# Designing a minibinder against a possible Rhodococcus sterol transfer protein

A methionine, the first of two side by side in a helix, offers a flexible, greasy side chain at this site on a possible sterol transfer protein from Rhodococcus. The target sequence may represent just one domain.

Target sequence: MTKQLLSEEWIKEYGELWNTTPETTEGTSDLTVTIVYRVAEDTDNRRAQINLENGEVVYAGAVQEDKEPDFTLTAKLDVWRQFADGKLRAQRAIMMKKLKFDGPLMVALSHLSGLEAALGLFGRVTETEWS

Starting minibinder, 86 residues: SKERERRIEELIEQQDVLFSKLIALGFASIASGGDPEIRKQIYETMGQMIALFVQLVKVDPNLSDQDLVNFVAFLEQLRKEVFDAN

Structure prediction before any mutation:
């Protein structure tokens, strides 16, 4: 059974993968932040949230509307697919505005290796529906 | 060609080095409360990065003048975040 990208089931598996992946946990170990992922120009308005405490995901689910997230990452569906396939590097995507980044950009850029790992996890969530 | 692909890779590698420097200067600027010498180096590094991107547009068939415009806008957004932090 496939899981739609950024659905609640999808983001829960994503969070479990994050917490078992040293590159994400150690790459963000000094961060306690909330992150929203969104698909740009999407009729299904696909989006999901993770909350980090010291680099570990302690919440993965629907966007929490009671507080503005620390970071929102927005990209078109095909760009998310390119991250999942390992065909696009985060630094280049940010510089070229293929990945729209709302939040303190200097903080994100100082954790670029953790961000790369986080984007790579999009390709490790099982049975992702990309349509 | 292989010569063009090698040139593109060299320019991208130089951009990566300059971007790492720009990020470090950004943090140094914030930590120093906007030291004028650090801000001068930020502008100089941005200029070097723009010059490299112009070279990339000339050799990489997948890049356009619009990509250069977007790149300059990205650098300006980063500079404003750093400078407005103080």
């Amino acid at each position: 059974m496939t899981k739609q990208l950024l659905s609640e089931e999808w983001i829960k598996e994503y969070g479990e993968l994050w917490n078992t992946t040293p590159e994400t946990t150690e790459g963000t170990s000094d961060l306690t932040v909330t992150i929203v992922y969104r698909v740009a120009e999407d009729t299904d308005n696909r989006r999901a949230q993770i909350n980090l405490e010291n680099g570990e995901v302690v919440y993965a689910g629907a966007v929490q509307e009671d507080k503005e997230p620390d970071f929102t990452l927005t990209a078109k569906l095909d760009v998310w697919r390119q991250f999942a396939d390992g065909k696009l590097r985060a630094q280049r995507a940010i510089m070229m505005k293929k990945l729209k980044f709302d939040g303190p950009l200097m903080v994100a850029l100082s954790h670029l290796s953790g961000l790369e790992a986080a984007l790579g996890l999009f390709g490790r969530v099982t049975e992702t529906e990309w349509s | 060609s292989k010569e063009r692909e090698r040139r593109i890779e060299e320019l991208i590698e130089q951009q990566d080095v300059l971007f790492s420097k720009l990020i470090a200067l950004g943090f140094a600027s914030i930590a120093s409360g906007g030291d004028p010498e650090i801000r001068k180096q930020i502008y100089e590094t941005m200029g070097q990065m723009i010059a490299l991107f112009v070279q990339l547009v000339k050799v990489d068939p997948n890049l356009s003048d619009q990509d250069l415009v977007n790149f300059v806008a990205f650098l300006e957004q980063l500079r404003k975040e750093v400078f407005d932090a103080n």

That methionine is the target's M95. Its neighbours include hydrophobic I94, M96, L105, M106 and L109, polar Q91 and S110, and positively charged R92 and K97. The binder initially meets the site with helices 1 and 3. All structures and binding changes here come from computation, with nothing measured at the bench.

Each variant is built on, and compared with, the running best. Mutations are always in the binder and come in pairs, so their individual effects are hard to separate.

## N70→D and F71→H

In helix 3, N70 grazes the target's M95 and M96, while F71 rests against M95. The variant ranks higher and becomes the running best. D70 lightly contacts K97, H71 only brushes M95, and the binder's M49 now meets M95. A negative charge near the lysine may help.

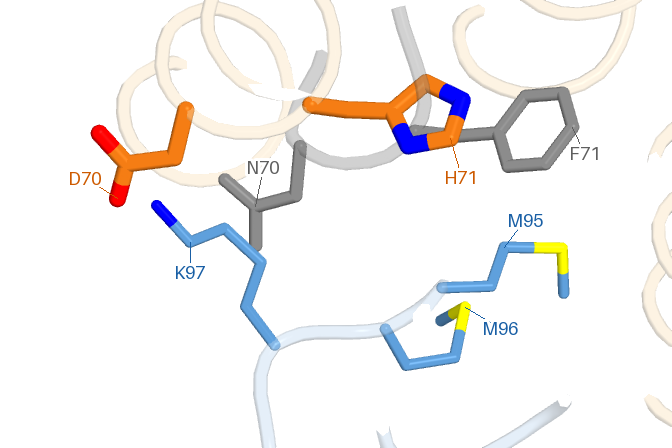
N70→D and F71→H beside target M95, M96 and K97, with old side chains gray, new ones orange and target residues blue. Each close-up shows one of several predicted models, with close polar atoms joined by dashes; only those that persist from model to model count as bonds in the text.

## I23→W and I30→E

In helix 1, I23 lies against target Q91 and L109, and I30 skims M106. The predicted effect is strongly negative, and the pair is dropped. No reliable binding arrangement emerges. Tryptophan may be too bulky, or glutamate ill suited to a greasy neighbour.

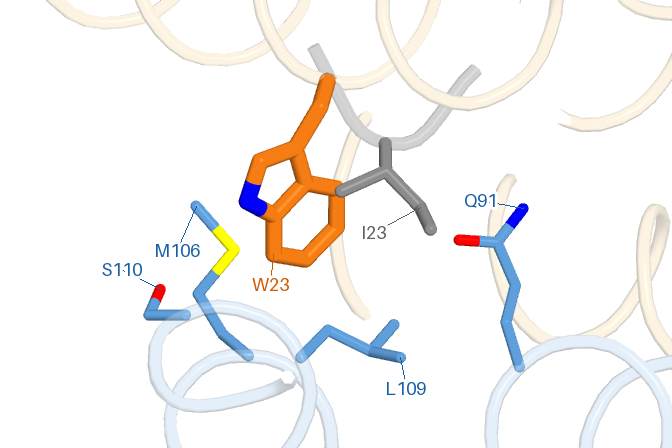
I23→W near target Q91, M106, L109 and S110.

## F19→L and F27→L

Both rings project from helix 1, F19 onto target Q91 and M95, and F27 onto M106, L109 and S110. Predicted affinity increases greatly, making this the running best. L19 keeps M95 and L27 keeps M106. The binder's L63 and D67 gain contact with M96, and Q15 hydrogen-bonds to R92, though other polar links disappear. Smaller hydrophobic side chains may let the helices settle more comfortably.

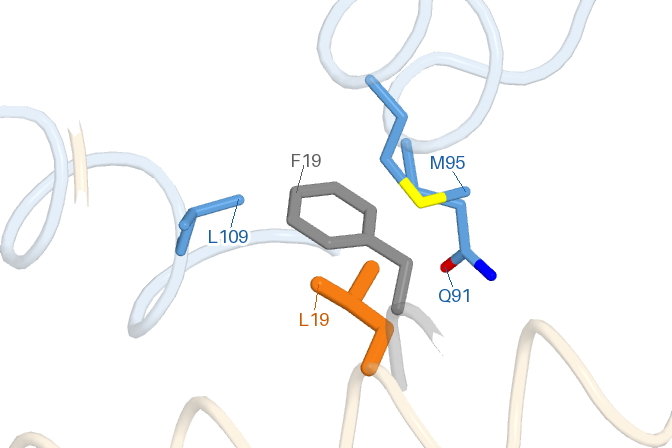
F19→L beside target Q91, M95 and L109.

## D67→Y and E81→D

In helix 3, D67 touches target M96, while E81 lies against P104 and L105 and hydrogen-bonds to the backbone of L105 and M106. This variant ranks far lower and is set aside. Y67 finds no lasting partner, and D81 merely grazes L105. Aspartate, one carbon shorter, probably cannot reach the backbone groups that glutamate does.

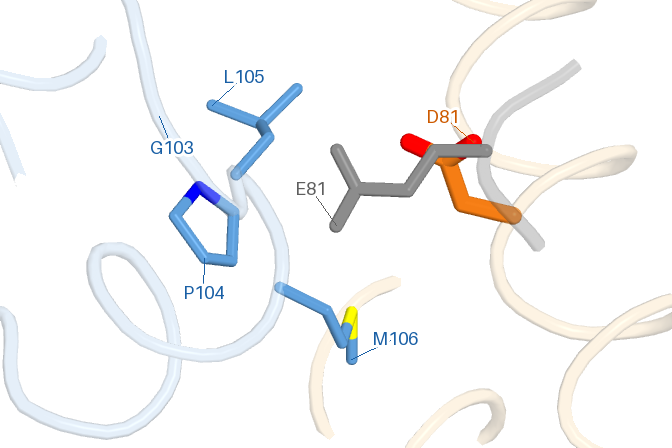
E81→D near target G103, P104, L105 and M106.

## I23→F and F53→L

I23 contacts target L109, and F53, in helix 2, contacts M96. The result is far inferior by the score, so neither mutation stays. The complex cannot be modelled with confidence. As with tryptophan, an aromatic ring may crowd position 23, although losing the ring at 53 could also matter.

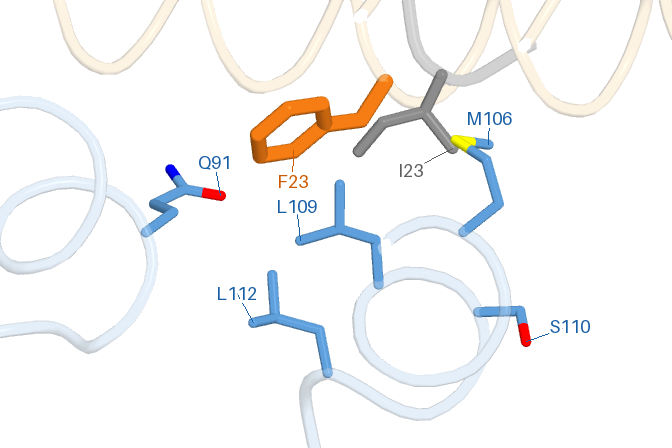
I23→F near target Q91, M106, L109, S110 and L112.

## D67→E and L78→I

D67 sits against target M96, and L78, in helix 3, nestles among L105, M106 and L109. The modelled interface deteriorates, and the running best stands. I78 retains those partners, but E67 has no stable contact, and the binder's Q15 and H71 lose hydrogen bonds. This tentatively points to position 67.

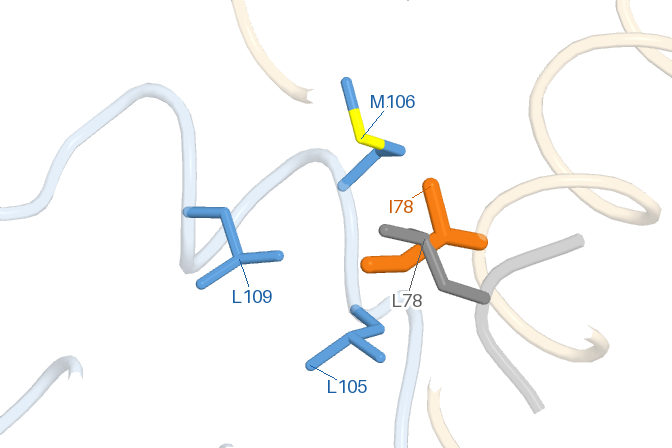
L78→I beside target L105, M106 and L109.

## L19→E and F74→H

L19 touches target M95, while F74, in helix 3, spans I94, M95, K97, L105 and L109. Predicted affinity decreases sharply, and the variant is discarded. The binder shifts: E19 forms a salt bridge with R92, and H74 hydrogen-bonds to the I94 backbone but leaves both leucines. The new polar links apparently cannot replace the hydrophobic packing.

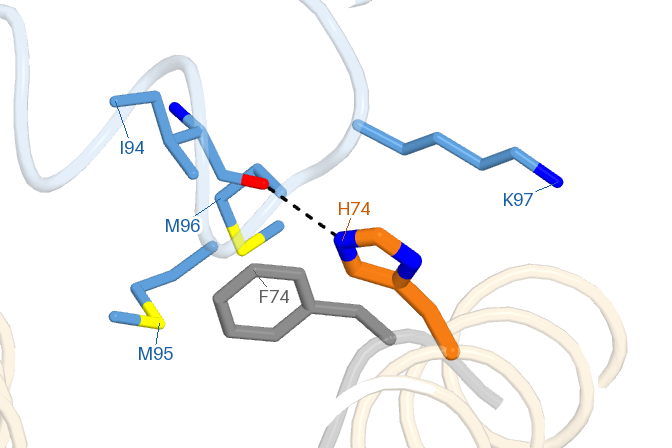
F74→H near target I94, M95, M96 and K97, with the old binder laid onto the new pose.

## I12→L and D60→S

I12, in helix 1, leans on target R92, which the loop residue D60 just reaches. The variant ranks much lower and is left behind. L12 still meets R92, S60 has no consistent partner, and Q15's hydrogen bond to R92 disappears. Removing a negative charge near arginine may hurt, but the contacts scarcely explain so large a drop.

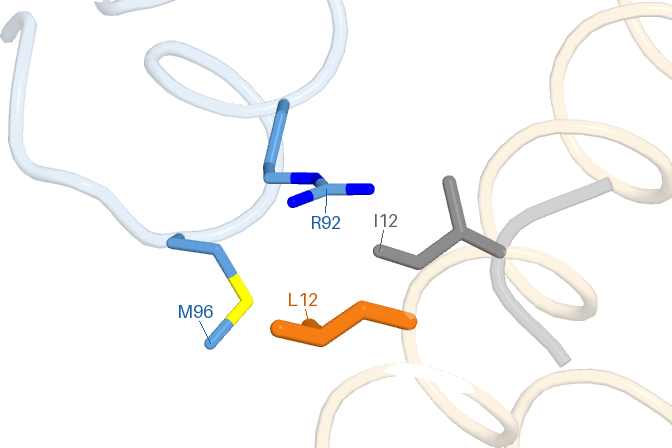
I12→L near target R92 and M96.

## D67→L and E81→A

D67 contacts target M96, and E81 holds the backbone of L105 and M106. The predicted effect is heavily negative, so the running best is unchanged. L67 preserves the M96 contact, whereas A81 loses its hold on the target. Alanine's side chain cannot hydrogen-bond, which again suggests that glutamate is an anchor.

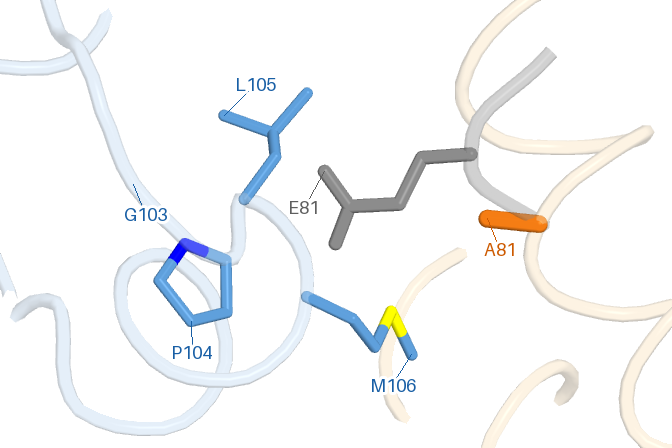
E81→A near target G103, P104, L105 and M106.

## F74→E and L78→V

Together, F74 and L78 cover the target's hydrophobic stretch from I94 and M95 to L105, M106 and L109. The modelled interface deteriorates badly, and both originals remain. E74 makes a salt bridge with K97 but abandons I94, M95 and L109, while V78 reaches only L105. Uncovering this greasy patch likely costs more than the charge pair returns.

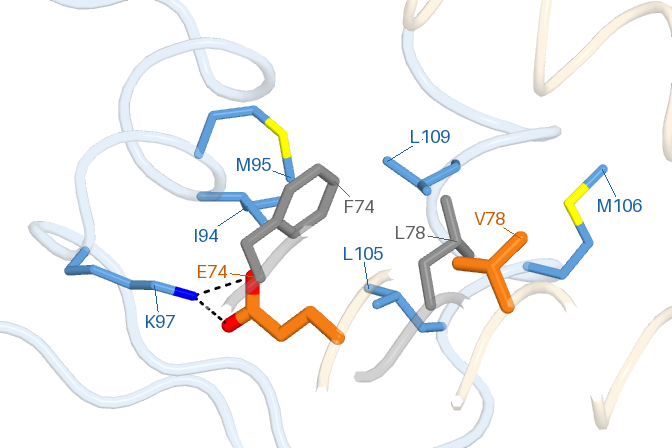
F74→E and L78→V beside target I94, M95, K97, L105, M106 and L109.

## D60→M and H71→D

D60 lies at the edge of target R92, and H71 now rests on M95 and hydrogen-bonds to its backbone. By the score this pair is far inferior, and it goes no further. M60 makes no persistent contact, and D71 trades M95 for a salt bridge with K97. Covering the methionine seems more valuable, though losing D60 may contribute.

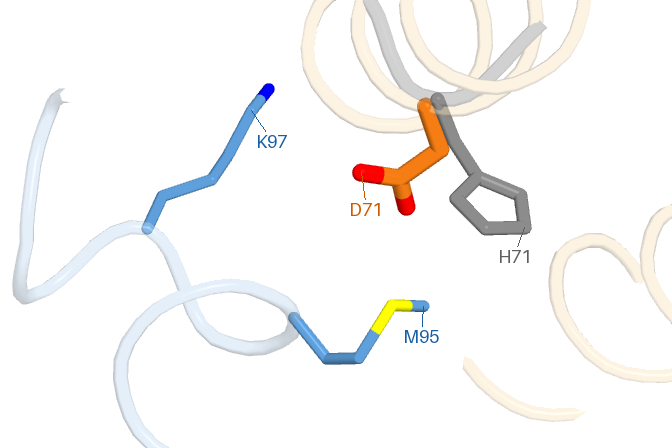
H71→D near target M95 and K97, with the old binder laid onto the new pose.

## Q15→L and H71→F

Q15, in helix 1, hydrogen-bonds to target R92 and touches M95, whose side chain and backbone H71 also engages. The modelled interface improves, giving a new running best. L15 and the restored F71 both press against M95, giving up the hydrogen bonds, while the binder's E9 and E13 gain salt bridges with R92. A more hydrophobic setting plausibly suits the methionine. The return of F71 also hints that D70 drove the first variant's gain.

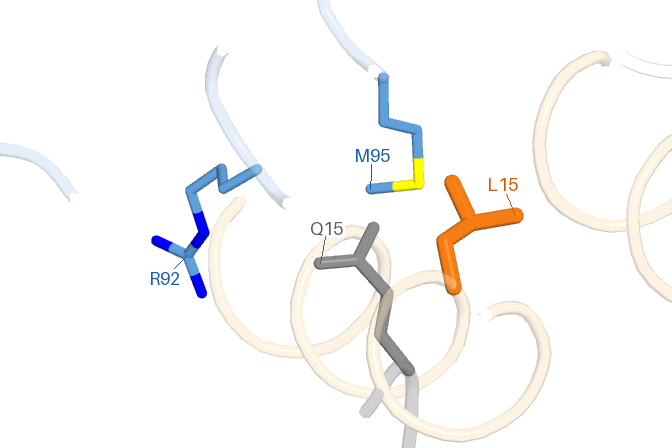
Q15→L beside target R92 and M95.

## L19→Y and L63→E

L19 lies against target Q91 and M95, and L63, in a loop, skims M96. Predicted affinity decreases steeply, and neither mutation is kept. Y19 extends to L109 and E63 still skims M96, but the binder's E13 loses R92 and its Q77 loses G103 and L105. A ring at 19 may push the helices out of place, consistent with the earlier gain when F19 and F27 shrank.

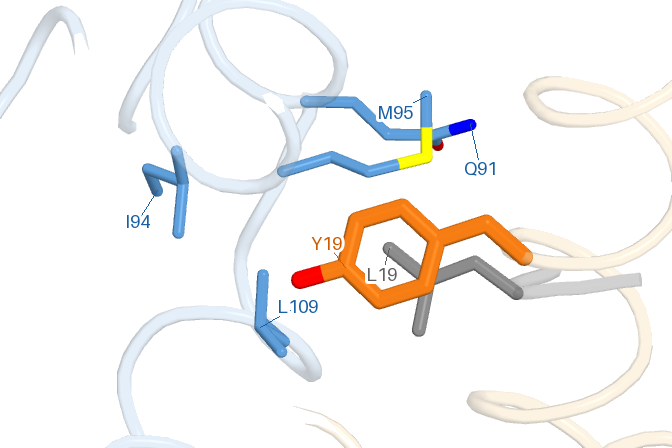
L19→Y near target Q91, I94, M95 and L109.

## F53→G and L63→D

F53 rests on target M96, with L63 lightly alongside. Ranking far lower, this variant is dropped. Neither replacement keeps a regular target contact, and the salt bridges from E9 and E13 to R92 vanish. M96 probably loses its hydrophobic cover, and glycine may also loosen helix 2.

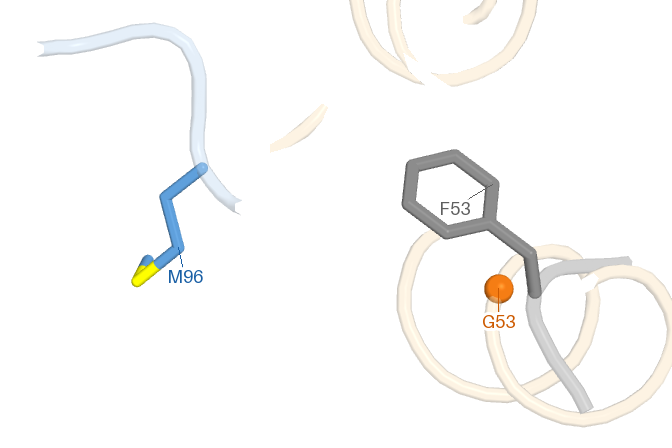
F53→G near target M96.

## D70→G and F71→L

D70 now forms a salt bridge with target K97, and F71 lies against M95. The predicted effect is negative, leaving the running best in place. G70 and L71 only graze those respective partners. The lost charge pair, the smaller side chain at 71 or glycine's flexibility could each be responsible.

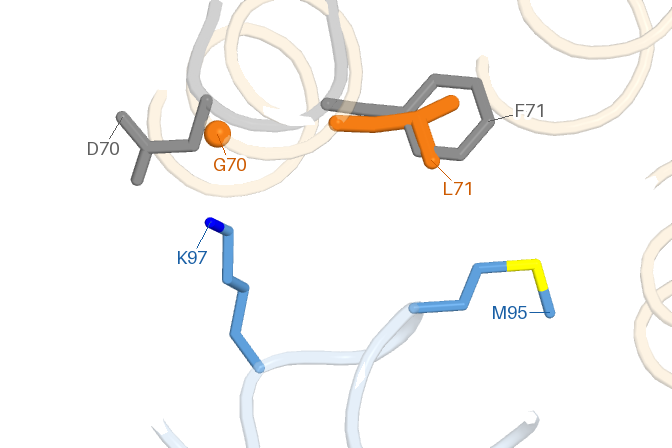
D70→G and F71→L beside target M95 and K97.

## S20→T and Q77→F

S20, in helix 1, hydrogen-bonds to target Q91. Q77, in helix 3, hydrogen-bonds to the G103 backbone and touches L105. The variant is inferior by the score and is not retained. T20 keeps its bond, while F77 keeps only the L105 contact, so the missing backbone bond is the likelier cause.

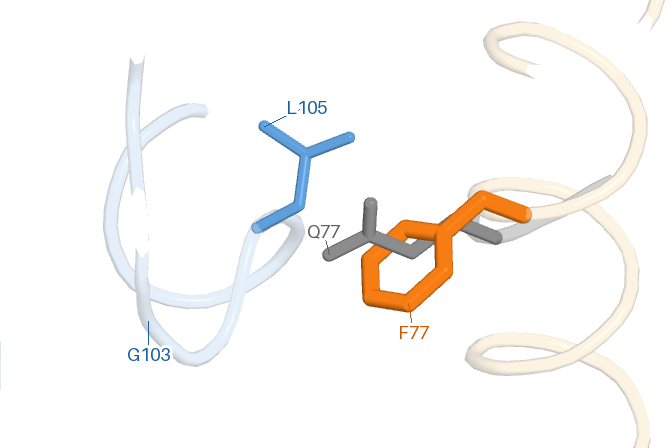
Q77→F near target G103 and L105.

## F74→L and L78→I

F74 contacts target I94, M95 and L105, and L78 contacts L105, M106 and L109. Predicted affinity is essentially unchanged, and the running best stays. L74 reaches only L105, while I78 retains its predecessor's partners. Given the polar replacements tried earlier, hydrophobic character seems to matter more at 74 than the ring itself.

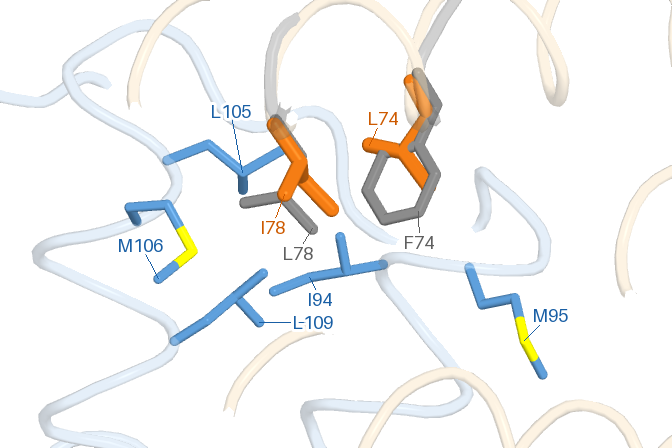
F74→L and L78→I beside target I94, M95, L105, M106 and L109.

## The final design

The overall best carries Q15→L, F19→L, F27→L and N70→D, with position 71 back to phenylalanine. It ranks far higher than the start, and its interface is predicted with confidence.

Final sequence: SKERERRIEELIEQLDVLLSKLIALGLASIASGGDPEIRKQIYETMGQMIALFVQLVKVDPNLSDQDLVDFVAFLEQLRKEVFDAN

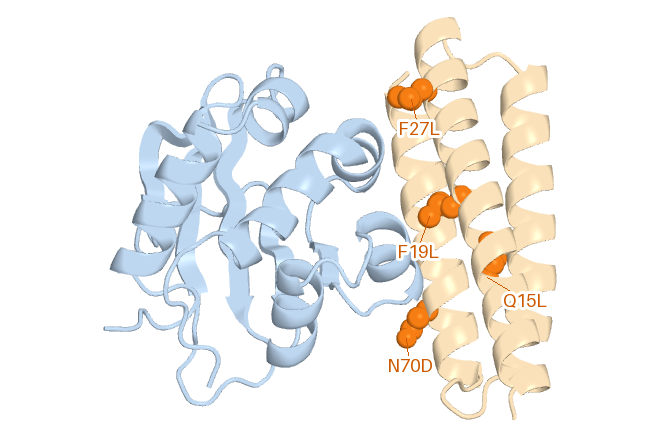
The final complex, with the target pale blue, the binder pale orange and side chains that differ from the start as orange spheres.

## What this target wants

The predictions favor a hydrophobic centre. The binder's L15, L19 and F71 surround target M95, and F53 covers M96. I23, L27, F74, L78 and V82 cover the patch formed by I94, L105, M106 and L109. Medium-sized aliphatic side chains suit helix 1, and leucine at 74 with isoleucine at 78 appears tolerated.

Around that centre, they favor well-placed polar groups: binder E81 reaching the backbone of target L105 and M106, Q77 bonding to the G103 backbone, and S20 bonding to Q91. Acidic E9, E13 and D16 pair with target R92, and D70 with K97.

Although paired mutations leave individual blame uncertain, the predictions argue against aromatic rings at binder positions 19 and 23, shorter side chains at 53 and 81, and charges at 19, 71 or 74, even when those charges gain a salt bridge.